Engineer: An isoleucine on our target, a MarR family protein from Actinomadura, hydrogen-bonds backbone to backbone with a glycine of an 82-residue minibinder.

Target: MTLMRLLGRIMKAAKKHGGPGGPPELVQRARDAGLAPRHIPVMVTLAMFGSAAVGELAGRIGLEPATTSQLVGELQRAGLVTKEADERDRRRTVISVAAPWRPVVEEFARTKLTAARRTMDALTPVEREHFLRGLRLLAEAQDEVLAETPPADPPPCPLDPPA

Starting binder: GPIDELRRAIESFDGNPSRALGVITSAFAQATPRDRRGVMRLAAELAEKVVRETSDPDEVVFFIIMYFFLLEAYEDLERWDD

Here is the predicted structure of the unmutated complex.
């Protein structure tokens, strides 16, 4: 099976179970609330690891705690997350995906993470290194080809204004 | 600006995928239509460095997933701007 056919199968499966941009209902809610791409790491981290304090979120996504707290506040206002008492330490506040969105977010994260996790678990350390190197080499080769061949202009959309 | 931040992160990558993710997230948030192509190119270069230089596969998988979610959201935002 050729590499291009394998990539096509991976992309088709991703679209069938919610595309790379997330579940359509969640994406639409985020757009309607005026949220931005920078909110996505917060939501994905909560989907992957459950509830977390703001400091734990900040550490995982590599943003300052104050910035992360602002993002959490915006998500809470949009109804996507809630603040709850930590079950283990009720004086501690944790951030969770809001209950109406939890099943959709958890299912999307589960399908994406399970395939990646199973792949890494099925590979030896040497095979993991070769797999990741292969992906890098493919990306570099694609960049080189694009640099040698200017991209064709896309057909203009009838509704887009002229440049 | 976002171009300079990405260049510095590439040049001084310290083996921390979360810090690289934060730089990419901030650069996408700051990008203007005029610098989007450059931001996307440098973000890809940084992402490739993370994959190449990070030994923990769980950290690499987490980073790859986040990076692709951000790319999709950034491309959707571009479709909304003229």
């Amino acid at each position: 099976m050729t590499l291009m056919r394998l990539l096509g199968r991976i992309m088709k499966a991703a679209k069938k179970h919610g595309g790379p941009g997330g579940p359509p209902e969640l994406v639409q809610r985020a757009r309607d609330a005026g949220l931005a791409p920078r909110h996505i790491p917060v939501m994905v981290t909560l989907a992957m690891f459950g509830s977390a304090a703001v400091g734990e979120l900040a550490g995982r996504i590599g943003l300052e705690p104050a910035t992360t707290s602002q993002l959490v506040g915006e998500l809470q206002r949009a109804g996507l997350v809630t603040k709850e008492a930590d079950e283990r330490d009720r004086r501690r506040t944790v951030i969770s995906v809001a209950a109406p969105w939890r099943p959709v977010v958890e299912e999307f994260a589960r399908t994406k993470l399970t395939a990646a996790r199973r792949t890494m678990d099925a590979l030896t350390p040497v095979e993991r290194e070769h797999f990741l190197r292969g992906l890098r080499l493919l990306a570099e080769a694609q960049d080189e080809v694009l640099a040698e061949t200017p991209p064709a202009d896309p057909p203009p959309c009838p509704l887009d204004p002229p440049a | 600006g976002p171009i300079d931040e990405l260049r510095r992160a590439i040049e001084s990558f310290d083996g921390n995928p979360s810090r690289a993710l934060g730089v990419i997230t901030s650069a996408f948030a700051q990008a203007t239509p005029r610098d989007r192509r450059g931001v996307m190119r440098l973000a890809a270069e940084l992402a490739e460095k993370v994959v190449r230089e990070t030994s923990d596969p769980d950290e690499v998988v987490f980073f790859i997933i986040m990076y692709f979610f951000l790319l999709e959201a950034y491309e959707d935002l571009e479709r909304w701007d003229d």

Analyst: All structures and outcomes here are computed, not measured. Each round makes substitutions in the running best binder and is judged against it.

Engineer: With lysine in place of Glu48 and phenylalanine in place of Leu77, would predicted binding suffer?

Analyst: Yes, badly. Glu48, on helix 3, lies against target Arg136, and Leu77, on helix 4, against target Pro37. The variant has no reliable placement, so repulsion between lysine and that arginine is only an inference.

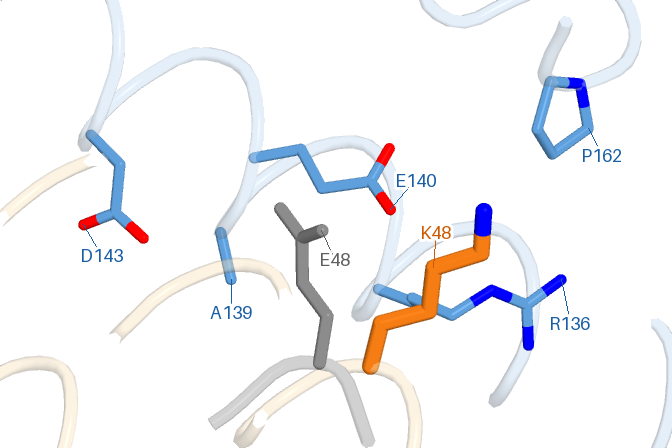
Lysine in place of Glu48 near target Arg136 and Glu140, with the old side chain gray, the new orange and target residues blue. The close-ups each come from a single predicted structure, whose polar contacts are dashed; a bond that most other predictions lack is treated as absent in the text.

Engineer: Do leucine in place of Val51 and tryptophan in place of Tyr74 make the modelled binder stickier?

Analyst: No, it is predicted to be far less sticky. Val51 meets target Leu132, while Tyr74 grazes target Pro37. Both replacements are larger and may crowd the interface, but no trustworthy arrangement emerges.

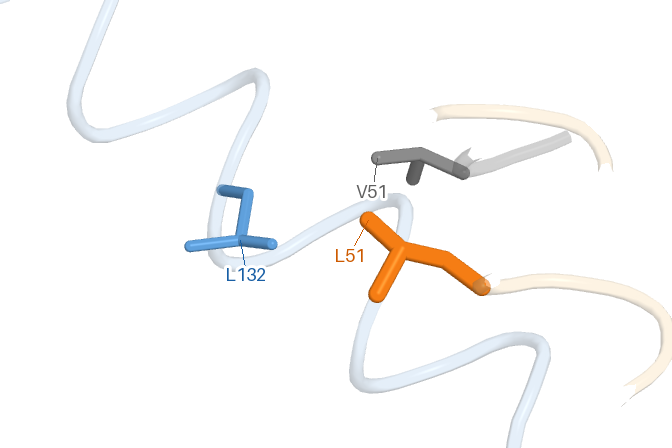
Leucine in place of Val51, beside target Leu132.

Engineer: Tighter or looser with alanine in place of Gly22, isoleucine in place of Met66 and glutamate in place of Asp82?

Analyst: Much looser, by prediction, with the docking unresolved. Gly22 makes that backbone bond with target Ile61, Met66 rests on target Pro41, Val44 and Thr45, and Asp82 has no lasting partner. An added methyl or a branched chain may spoil a close fit.

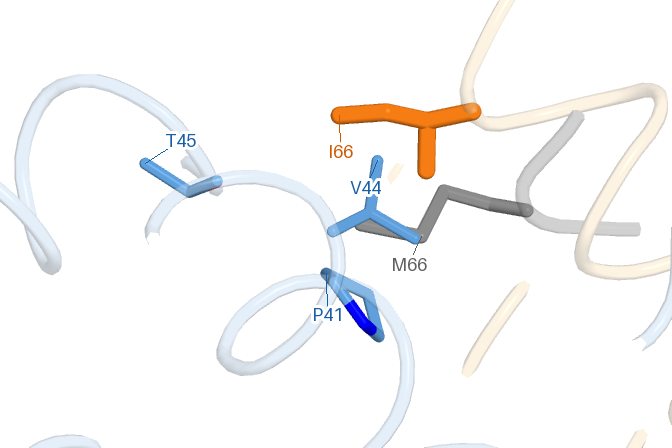
Isoleucine in place of Met66, with target Pro41, Val44 and Thr45.

Engineer: Is predicted binding better with glutamate in place of both Ser18 and Ser26, and serine in place of Leu70?

Analyst: No, far worse. Ser18 hydrogen-bonds to the backbone of target Arg60, Ser26 brushes target Leu63, and Leu70 covers target Pro41. The new contacts are uncertain, but losing that bond or nonpolar cover could be costly.

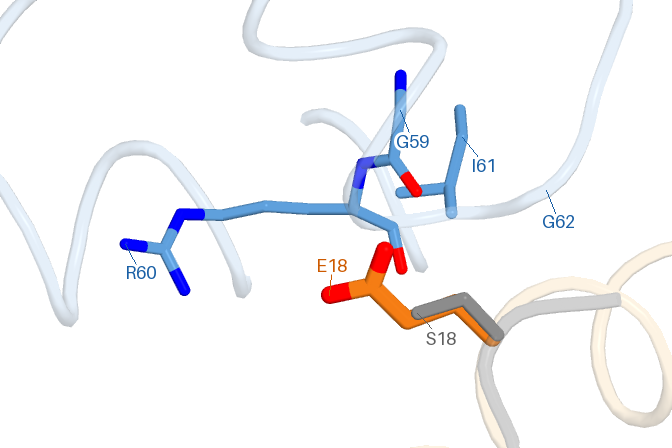
Glutamate in place of Ser18, overlaid on the earlier pose near target Gly59 and Arg60.

Engineer: Could leucine in place of Phe69 and phenylalanine in place of Leu77 boost binding?

Analyst: No, it is expected to stay level, so the running best stands. Phe69 touches target Ile40, Val44 and Phe108, whereas leucine keeps only Val44. Phenylalanine at 77 still meets target Pro37, which suggests lysine was the trouble in the first round.

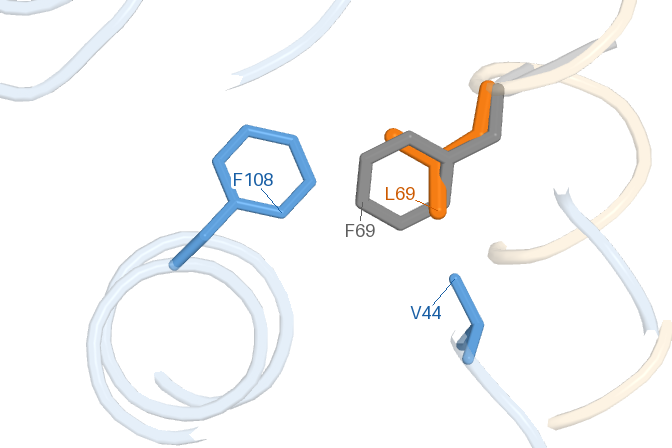
Leucine in place of Phe69 near target Val44 and Phe108, with the old binder overlaid on the new pose.

Engineer: Is it deleterious to put alanine in place of Arg52, glutamine in place of Phe62 and glutamate in place of Asp76?

Analyst: Yes, severely so in the prediction, which finds no dependable complex. Phe62 lies on target Met48 and Phe49, a greasy patch that probably suits glutamine poorly. But Asp76's salt bridge to target Arg31 is also at stake; Arg52 has no steady partner here.

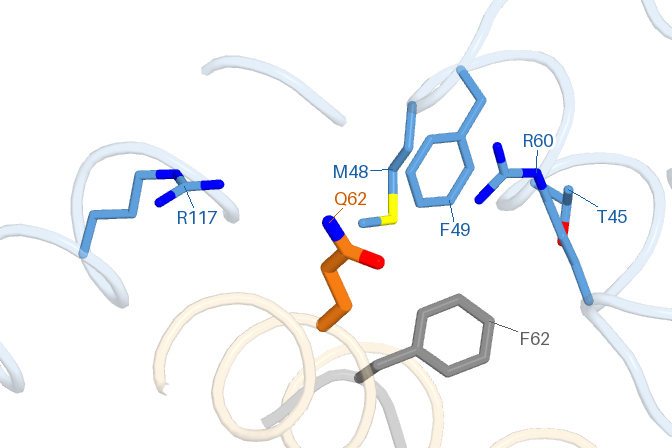
Glutamine in place of Phe62, with target Met48 and Phe49.

Engineer: With leucine in place of Phe28 and isoleucine in place of Phe69, would binding suffer?

Analyst: No, predicted binding improves, making this the running best. Position 28 stays off the interface, and 69 keeps target Val44 while losing Ile40 and Phe108. Binder Val51 gains target Glu129, and the Asp76 bridge disappears. These contacts don't explain the gain.

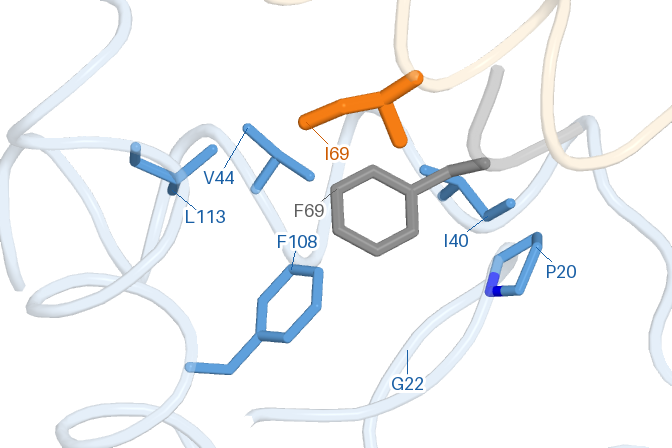
Isoleucine in place of Phe69, with target Ile40, Val44 and Phe108.

Engineer: Do glutamine in place of Ala44 and asparagine in place of Tyr74 make it stickier?

Analyst: No, much less sticky, as modelled. Position 44 loses its faint touch on target Arg136, though 74 still meets target Pro37. The binder shifts, parting its Arg52 from target Glu129 and its Glu72 from target Pro20. Either substitution could be responsible.

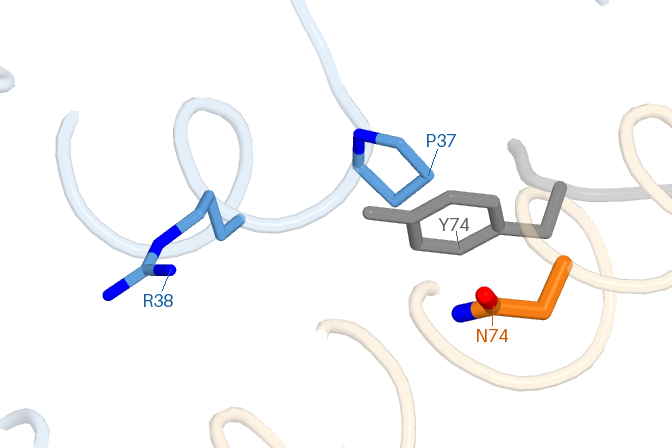
Asparagine in place of Tyr74, beside target Pro37 and Arg38.

Engineer: Tighter or looser with tyrosine in place of Phe13, aspartate in place of Ala29 and glutamate in place of Leu77?

Analyst: Tighter, by prediction, and all three carry forward. On helix 2, aspartate adds a salt bridge to target Arg38, which alanine merely touches. Position 13 stays clear, 77 keeps target Pro37, and binder Arg41 now pairs with target Glu140. Charge pairing plausibly helps, though no substitution is isolated.

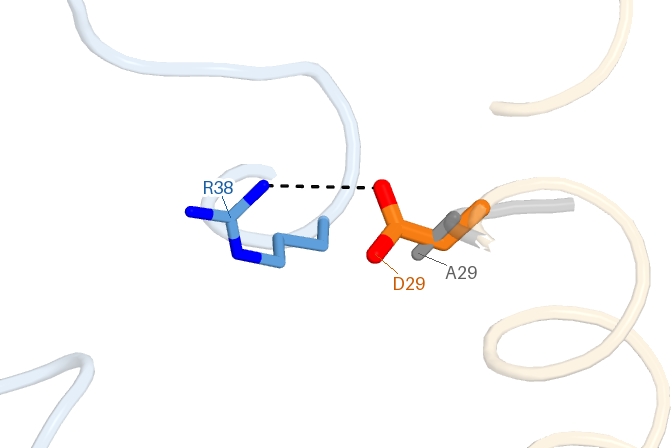
Aspartate in place of Ala29, beside target Arg38.

Engineer: Is binding better with threonine in place of Ser18 and arginine in place of Glu48, or not?

Analyst: It is predicted to be worse. Threonine loses serine's hydrogen bonds to the backbone of target Gly59 and Arg60. Position 48 trades its bridge with target Arg136 for target Asp143 and Asp160. The binder moves and its Gly22 bond breaks, so the new bridges apparently don't compensate.

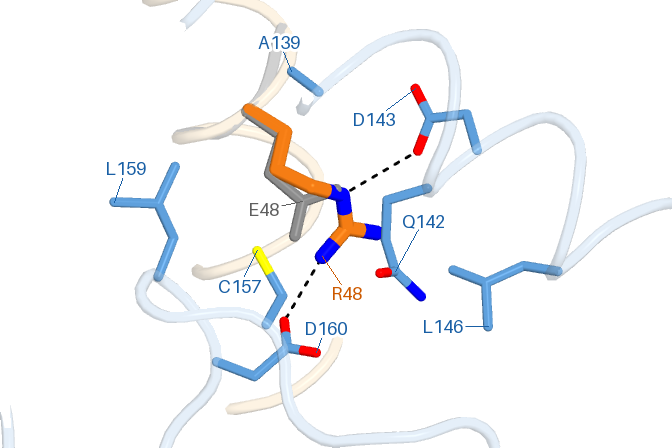
Arginine in place of Glu48 near target Asp143 and Asp160, with the old binder overlaid on the new pose.

Engineer: Could glutamine in place of both Asp29 and Val51, with aspartate in place of Arg37, boost binding?

Analyst: No, predicted binding falls sharply. Neutral glutamine at 29 loses the bridge to target Arg38, and 51 keeps target Leu132 but loses Arg128 and Glu129. Position 37 no longer grazes target Asp143, which might repel an aspartate.

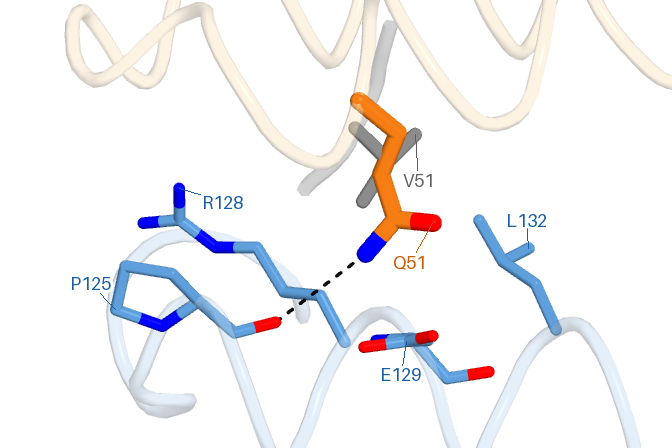
Glutamine in place of Val51, with target Arg128, Glu129 and Leu132.

Engineer: Are histidine in place of Gly22, asparagine in place of Arg52 and tyrosine in place of Ile65 deleterious?

Analyst: Yes, strongly, in a prediction that yields no credible docking. Larger residues may not fit where Gly22 meets target Ile61 or where Ile65 nestles against target Leu113 and Ala116. Asparagine also lacks the charge for Arg52's bridge to target Glu129.

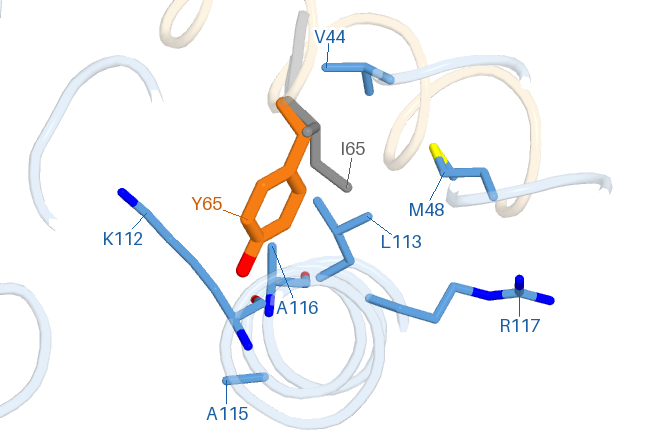
Tyrosine in place of Ile65, overlaid on the earlier pose near target Leu113 and Ala116.

Engineer: With lysine in place of Leu21, leucine in place of Val51 and isoleucine in place of Val61, would binding suffer?

Analyst: Yes, predicted binding suffers greatly, leaving the placement uncertain. Lysine brings charge to Leu21's nonpolar contact with target Ile61. The others add bulk where Val51 meets target Leu132 and binder Val61 meets target Arg117 and Met120. Any could contribute.

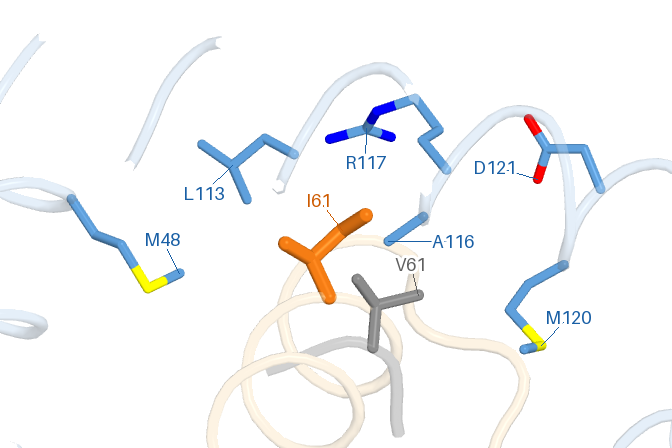
Isoleucine in place of binder Val61, with target Arg117 and Met120.

Engineer: Do valine in place of Pro57 and glycine in place of Ala73 make it stickier?

Analyst: Yes, stickier as modelled, and this becomes the running best. Pro57 only skims target Asp121, whereas valine settles against target Arg117 and Met120. Glycine eases away from target Pro37. Added nonpolar contact may help helix 4 seat itself, but the two effects can't be separated.

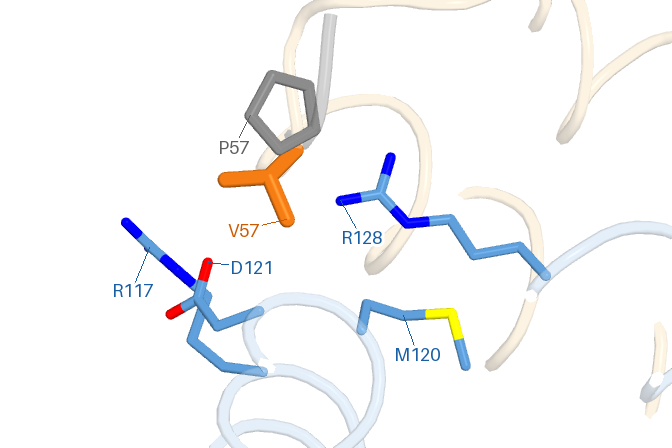
Valine in place of Pro57, with target Arg117, Met120 and Asp121.

Engineer: Tighter or looser with aspartate in place of Asn16 and methionine in place of Gly73?

Analyst: Far looser, by prediction. Loop position 16 has no steady contact either way. Methionine reaches target Pro37 and Ile40, yet the binder loses its Gly22 backbone bond and Thr25's contact with target Arg38. The long side chain may act as a wedge.

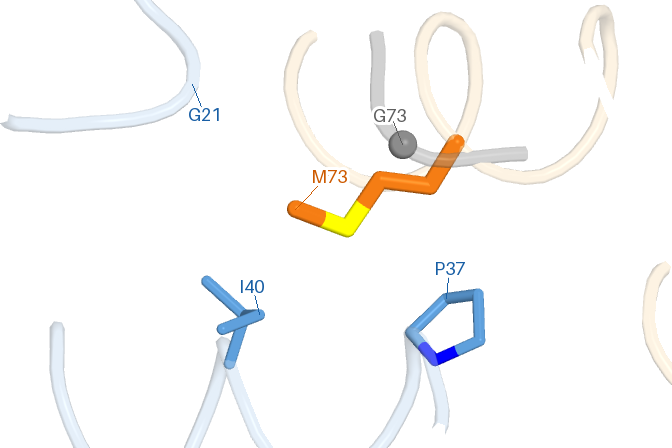
Methionine in place of Gly73, with target Pro37 and Ile40.

Engineer: Which design is best overall?

Analyst: The one carrying Tyr13, Leu28, Asp29, Val57, Ile69, Gly73 and Glu77, predicted to bind far better than the start.

Its sequence: GPIDELRRAIESYDGNPSRALGVITSALDQATPRDRRGVMRLAAELAEKVVRETSDVDEVVFFIIMYFILLEGYEDEERWDD

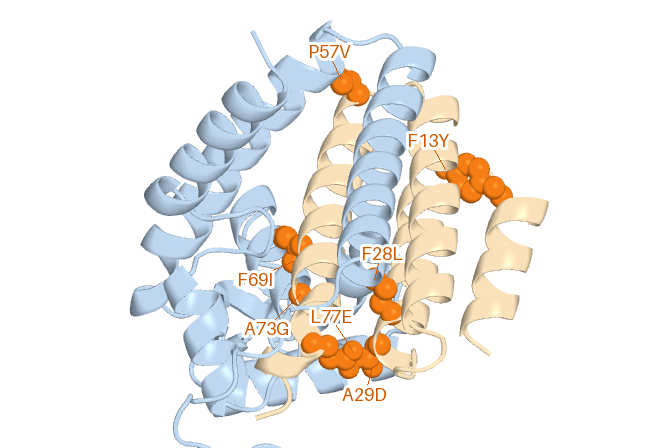
The final complex, with the target pale blue, the binder pale orange and side chains that differ from the start as orange spheres.

Engineer: What does this target want from a binder?

Analyst: The predictions favor a nonpolar face on helix 4: Val57, Val61 and Ile65 along target Leu113 to Met120, and Phe62, Met66, Ile69 and Leu70 along target Pro41 to Phe49. On helix 2, they favor Ser18 and Gly22 bonding to the backbone of target Arg60 and Ile61, with Leu21 alongside. Around that core, binder Asp29, Arg41, Glu48 and Arg52 pair with target Arg38, Glu140, Arg136 and Glu129, respectively.

They disfavor positive charge at binder position 48, extra bulk at 22, 51, 65 or 73, and polar residues at 21, 62 or 70. Since every round combines substitutions, each single-position preference remains an inference.